A mostly helical protein surface poses a problem of complementarity. The site considered here, on peptidyl-tRNA hydrolase from Hyphomicrobiales, mixes aliphatic and aromatic side chains with small glycine and alanine residues, and it is bordered by charges of both signs. A binder must cover the nonpolar surface without crowding it or stranding polar groups. Every structure and effect described here comes from computational prediction, not from experiment.

The target sequence is: MIMATVQRILHHAFASQMSQPQPEPELKMWLAVRTDLPLSRGKLAVQAMHAAGWLHLVVARDNPQLLERYLADAMPKISVRVDTAAALDRVEAEAKQAGIPCFVVTDAGRSEVEPGTRTVCLFGPAYRDDLPAFLKRLQTLKDKE

The starting design, a 63-residue minibinder, is: VNIEDLDVKGPLMARVIIIPLGMMKDLYEATKEDDDDDDNEENLADLEEMISTYEKLLKRALQ

In silico complex, binder last:
């Protein structure tokens, strides 16, 4: 049940990627996930929902035309990995410096991690080719990693 | 981001609220039925707070 729900959330993020590909670039978001933390898949899904919920609202407020185009592309989100807290901080800093919207989730630290732990950073919408080099080179998160 | 500072009126805001709200409710029900996850109580509490927040935003967006 929880696994199928998590898979459906991730499937929704990639809906436009499952249709016949077009040669034109799409607006995407990237969810940078700290793989050095002991996050269960359920916890990760909740963290992703926090990030997506707030970032969509902020972009809708601040740049509604950008968000409209992103929604027309079916809201693609790519999960990427960072291996340290410093790397996650750099993701946020690089996005802000480039003027790319971003949102960092801070965990309350009730069970799996210490209070105030920064767990994920969602950034975008943006075209991949417009990303700073550091963000463009982030590796995708694999199910078995 | 402060919920009271957001201007949530209009069809775009309603669209970006409705879909995640549905997914949050689906994840809530799946989490309730999952006996194998040690984080269930924490995850349910987080989801309840998120759902409550989004229901308030939706109510404002539809006014």
């Amino acid at each position: 049940m929880i696994m199928a729900t998590v898979q459906r959330i991730l499937h929704h993020a990639f809906a436009s990627q499952m249709s016949q590909p077009q040669p034109e670039p799409e607006l995407k978001m990237w969810l940078a996930v700290r793989t050095d933390l002991p996050l269960s898949r359920g916890k990760l899904a909740v963290q992703a929902m926090h990030a997506a919920g707030w970032l969509h609202l902020v972009v809708a407020r601040d740049n509604p035309q950008l968000l409209e185009r992103y929604l027309a592309d079916a809201m693609p989100k790519i999960s990427v990995r960072v291996d340290t807290a410093a790397a996650l901080d750099r993701v946020e800093a690089e996005a802000k410096q480039a003027g790319i919207p971003c949102f960092v989730v801070t965990d309350a630290g009730r069970s799996e991690v210490e209070p105030g732990t920064r767990t994920v950073c969602l950034f975008g919408p943006a075209y991949r080719d417009d990303l700073p080099a550091f963000l463009k080179r982030l590796q995708t998160l694999k199910d078995k990693e | 981001v402060n919920i009271e500072d957001l201007d949530v009126k209009g069809p775009l805001m309603a669209r970006v609220i409705i879909i995640p709200l549905g997914m949050m409710k689906d994840l809530y029900e799946a989490t309730k039925e999952d006996d194998d996850d040690d984080d269930n109580e924490e995850n349910l509490a987080d989801l309840e707070e998120m759902i409550s927040t989004y229901e308030k935003l939706l109510k404002r967006a539809l006014q």

The binder has an N-terminal loop and two helices joined by an acidic linker. Each mutant is made from, and compared with, the best design so far, called the reference.

When introduced into the starting binder, R15I+M50R is predicted to impair binding severely. In the reference, R15 of the first helix rests against target L71, and M50 of the second lies on target M49 and H50. The mutant yields no reliable model of the complex. Burying an arginine where methionine sat could be costly, but the two substitutions cannot be judged separately.

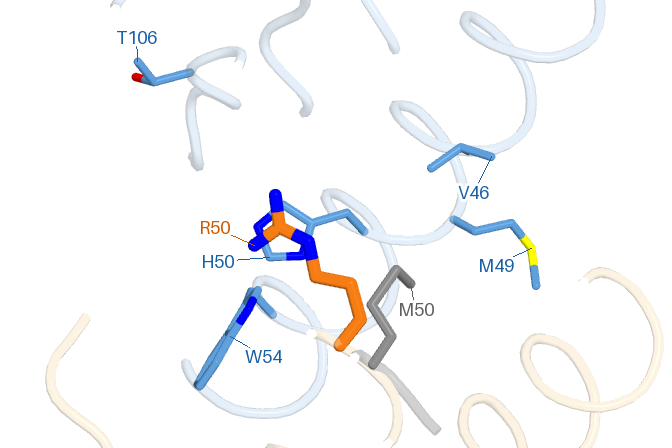
Binder M50R beside target M49, H50 and W54, with the old side chain gray, the new one orange and target residues blue. Only one of the repeated predictions is pictured each time, with dashes for its possible hydrogen bonds; the description keeps to bonds found in a majority of the models.

Predicted binding strength for the V1Q mutant is level with the reference. The N-terminal valine touches target W54, V58 and F103, whereas glutamine retains only W54. These extra contacts at the end of a loop apparently contribute little.

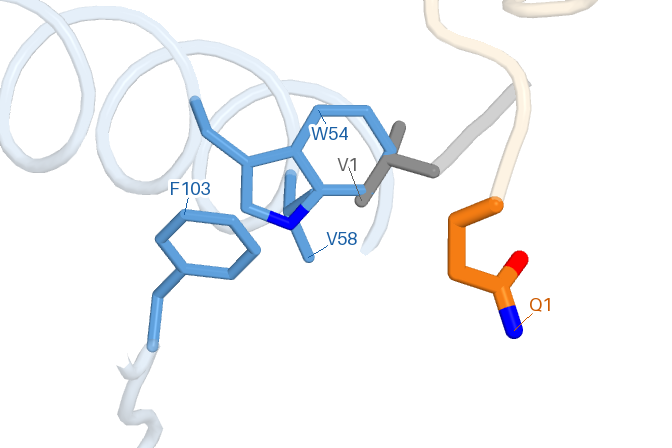
Binder V1Q with target W54, V58 and F103.

With D46H+L47F in place, the binder is expected to underperform the reference. Both positions lie in the second helix. Histidine gives up the aspartate's salt bridge to target K43 and leans on target V46, which residue 47 touches as either leucine or phenylalanine. Binder M24 and L27 also lose contact with target M49 and A45, respectively, although N2 gains a backbone hydrogen bond to target R61.

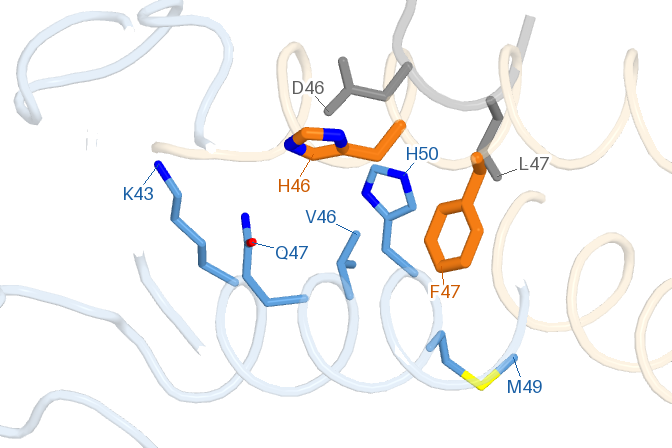
Binder D46H+L47F among target K43, V46, Q47, M49 and H50.

Given L47F alone, modelled binding stays level. The ring keeps target V46 and reaches M49, to no evident benefit. Since phenylalanine is tolerated here, the preceding loss probably arises from D46H, either alone or in combination with it.

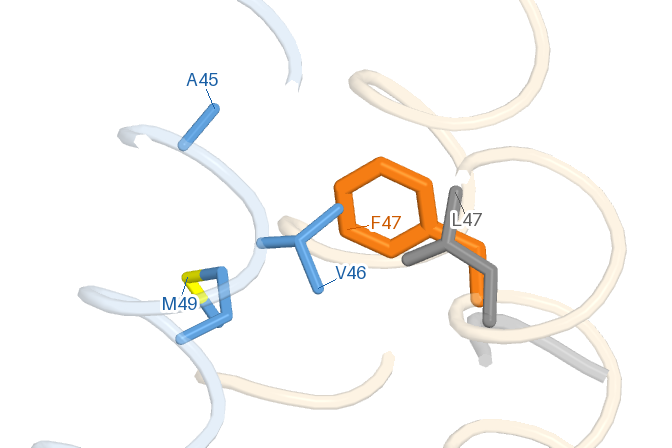
Binder L47F with target A45, V46 and M49.

The L6Y mutant's computed affinity is about the same as that of the reference. Leucine in the N-terminal loop contacts target L57 and R61. Tyrosine adds W54, V58 and a hydrogen bond to R61, while binder M13 loses target A60. A longer list of contacts need not mean a better interface.

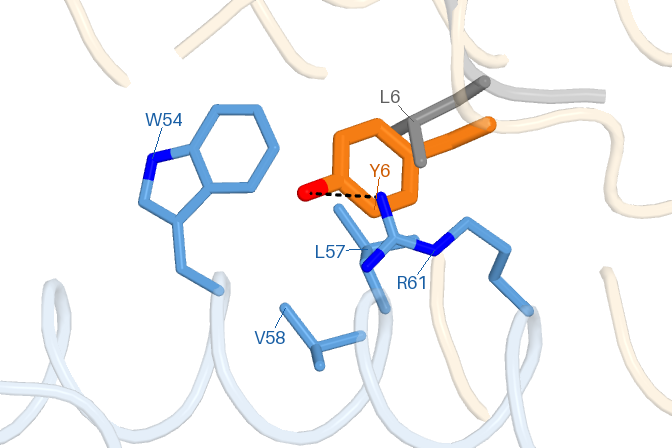
Binder L6Y with target W54, L57, V58 and R61.

Introducing D39Q+A45E into the second helix has no appreciable effect on predicted binding. Glutamine removes a negative charge near target E112 and keeps the hydrogen bond to target S111, but loses the one to S40. Glutamate forms a salt bridge with target R110, which alanine only grazes. Such peripheral interactions may gain little over contact with water, or the changes may cancel.

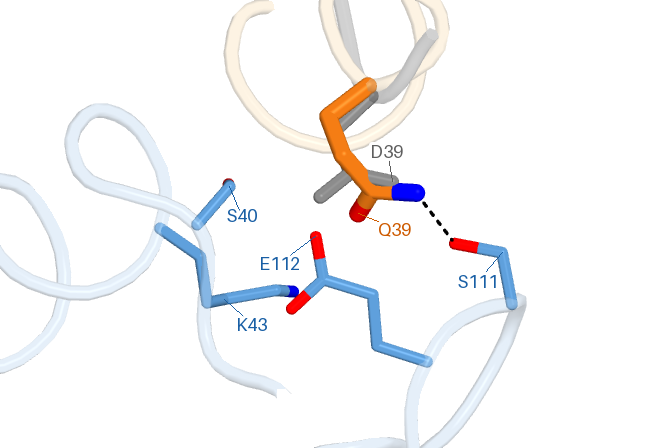
Binder D39Q with target S40, K43, S111 and E112.

Modelled binding strength for the N43Q mutant seems level with the reference. The longer amide, in the second helix, shifts from target V46 to G42. Binder M23 and L27 lose contacts with target M49 and A45, yet the interface appears to absorb the rearrangement.

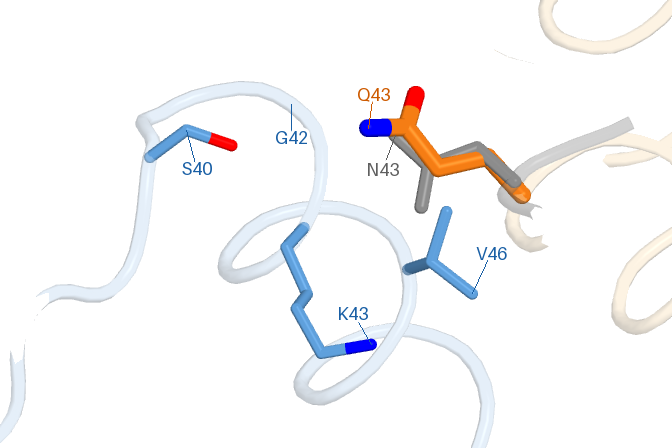
Binder N43Q with target S40, G42, K43 and V46.

With D35P+Y54W in place, the binder is predicted to outbind the reference by a wide margin, and this mutant becomes the new reference. In the second helix, Y54 lies on target G53 and L57 and hydrogen-bonds to the G53 backbone. Tryptophan gives up that bond, keeps both packing partners and adds the target's own W54, while binder V16 gains target A60. Glycine leaves room for a broad ring, so better burial is a plausible explanation. Residue 35 makes no lasting target contact in either form, but proline could stiffen the linker, so neither substitution can take sole credit.

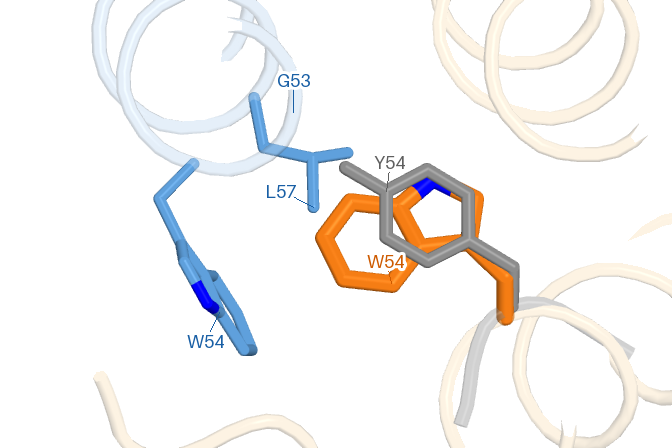
Binder Y54W with target G53, W54 and L57.

Given L12M, computed binding drops. Leucine in the first helix sits among target A60, P64, L67 and E68. Methionine keeps the last two but exchanges A60 and P64 for L71, which binder R15 ceases to touch. The branched side chain probably fits this patch better than the longer, flexible one.

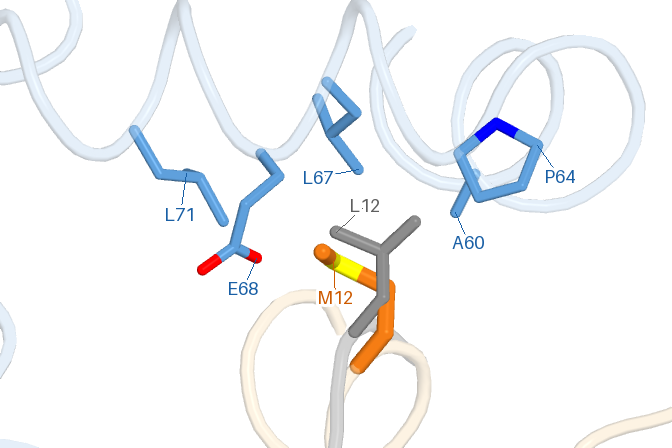
Binder L12M with target A60, P64, L67, E68 and L71, the old binder overlaid on the new pose.

The L27F mutant's predicted affinity is lower than that of the reference. Either side chain at this first-helix position contacts target A45, V46 and M49, but with phenylalanine, binder M23 and M24 both lose M49. The ring may be too bulky to let its neighbors settle, and a salt bridge from binder D46 to target K43 does not make up the difference.

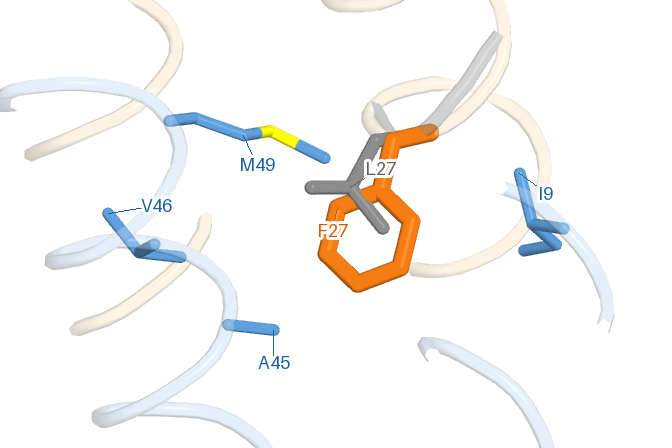
Binder L27F with target I9, A45, V46 and M49, the old binder overlaid on the new pose.

When introduced into the reference, P20F is predicted to improve binding, and it is carried forward. Proline in the first helix scarcely reaches target M49, whereas phenylalanine covers target A52, G53 and H56. The ring probably fills space left by the two small residues, and removing proline may also regularize the helix. Nearby, binder I17 gains target L57, V16 loses A60, and R15 trades L71 for a salt bridge with E68.

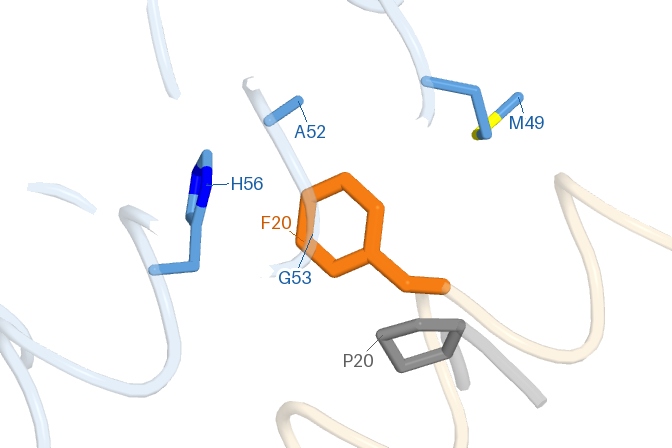
Binder P20F with target M49, A52, G53 and H56.

Computed binding strength for the M13S mutant is comparable to the reference. Methionine in the first helix lies across target L57, A60 and R61, while serine only brushes the first two. Binder L6 picks up target W54, which may compensate, but a large side chain at position 13 seems dispensable.

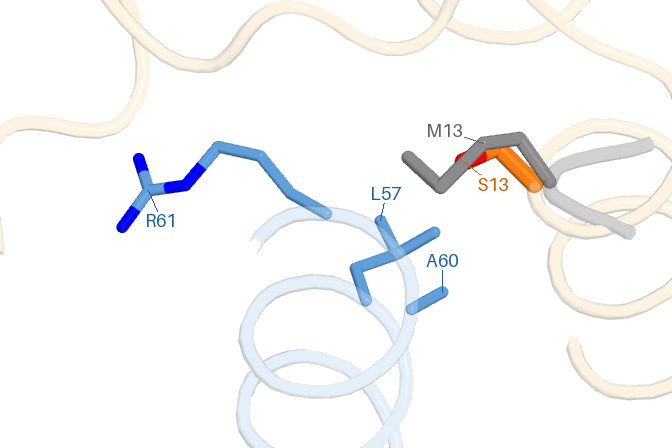
Binder M13S with target L57, A60 and R61.

With F20Y+L27R in place, the binder is expected to fall far short of the reference. Tyrosine keeps the contacts of phenylalanine and adds hydrogen bonds to target H56 and K77. Arginine retains target A45 and M49 but loses I9 and V46, which leucine touches in this reference. A charge in this nonpolar cluster is the likelier cause, consistent with a need for a leucine-like fit, although a cost from the tyrosine hydroxyl cannot be excluded.

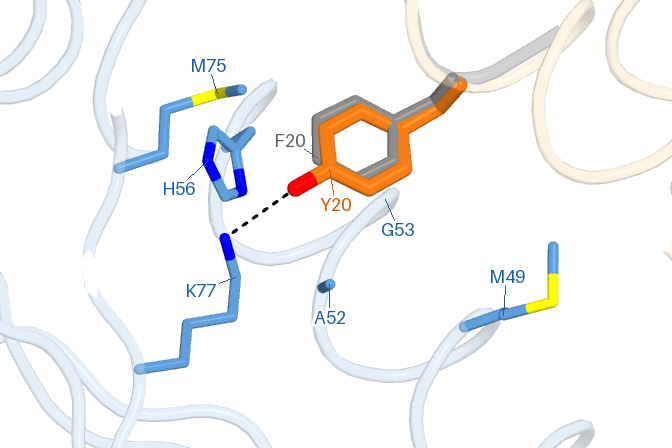
Binder F20Y with target M49, A52, G53, H56, M75 and K77.

Given D46W+L47M, predicted binding falls. In the current reference, D46 touches target V46 and hydrogen-bonds to H50. Tryptophan abandons H50 and spreads over target V46, Q47 and V105. Methionine keeps the leucine's contact with V46, and binder L27 loses target I9. Both mutants that replace D46 with a ring fare worse, suggesting that a small carboxylate suits the neighborhood of target K43 and H50, though neither tests position 46 alone.

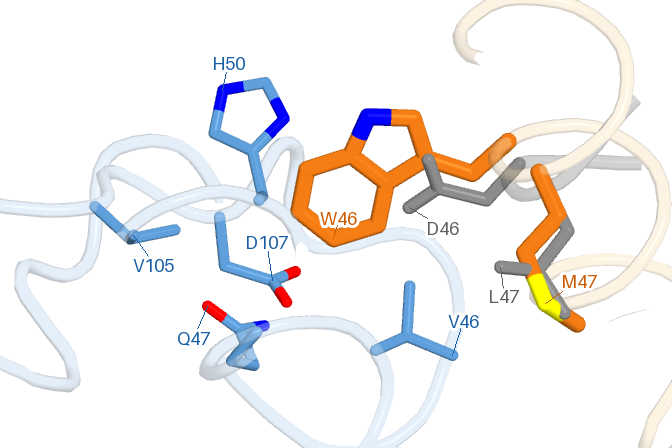
Binder D46W+L47M among target V46, Q47, H50, V105 and D107.

The V1Q+M23F mutant's modelled affinity is much the same as that of the reference. Glutamine keeps target F103 but loses W54, again with no apparent penalty. In the first helix, phenylalanine meets the same target residues as methionine, A13 and M49, so either hydrophobic shape seems acceptable.

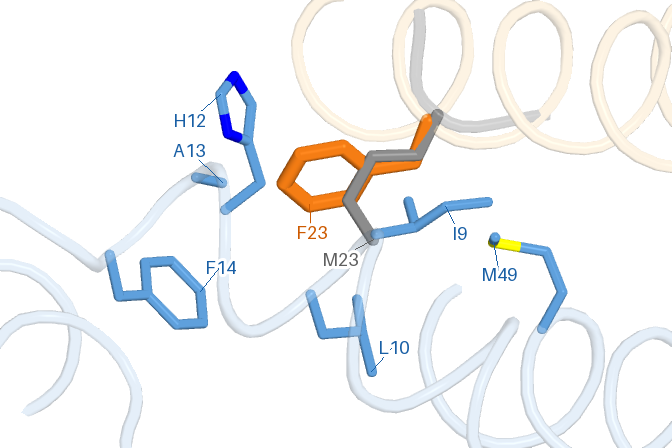
Binder M23F with target I9, L10, H12, A13, F14 and M49.

Introducing M24Q+D38E leaves predicted binding essentially unchanged. Glutamine preserves the first helix's contact with target M49. In the linker, D38 has no persistent partner, while the longer glutamate approaches the like charge of target E112. Binder D46 gains a salt bridge to target R110, which might offset that repulsion.

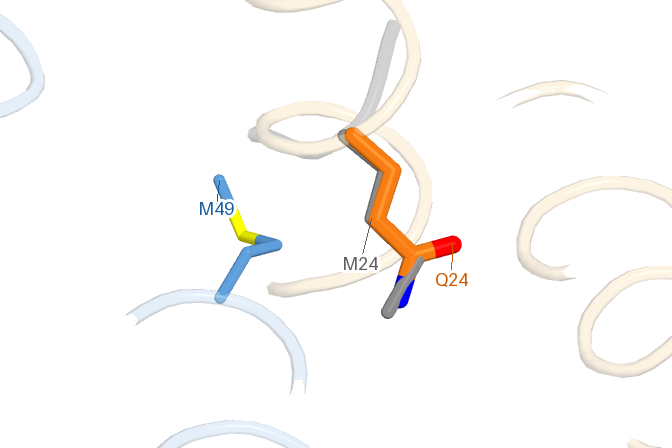
Binder M24Q with target M49.

The best design overall carries P20F, D35P and Y54W. Its interface is modelled with confidence, and its predicted binding is far better than that of the starting design.

Its sequence is: VNIEDLDVKGPLMARVIIIFLGMMKDLYEATKEDPDDDDNEENLADLEEMISTWEKLLKRALQ

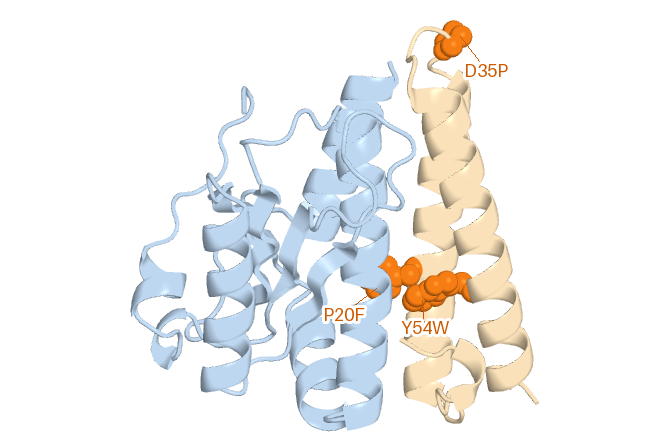
The final complex, with the target pale blue, the binder pale orange and side chains that differ from the start as orange spheres.

For this target, the predictions favor nonpolar coverage of the helix running from A45 to L57, with each side chain matched to the space available. Aromatic rings suit the region around target G53: phenylalanine at binder position 20 and, on the evidence of a double substitution, tryptophan at 54 together with proline at 35. Leucine is preferred at binder position 12, against target A60, P64 and L67, and at 27, against target I9, A45, V46 and M49. More tentatively, the predictions favor retaining binder D46 near target K43 and H50, and binder M50 over target M49 and H50.

Binder positions 1, 6, 13, 23, 24, 38, 39, 43, 45 and 47 accept the substitutions examined, apart from L47M, whose separate effect is unresolved, and extra polar contacts at the rim bring no evident gain. The changes to avoid are methionine at 12, phenylalanine at 27 and, probably, a ring at 46 or an arginine at the hydrophobic positions 27 and 50.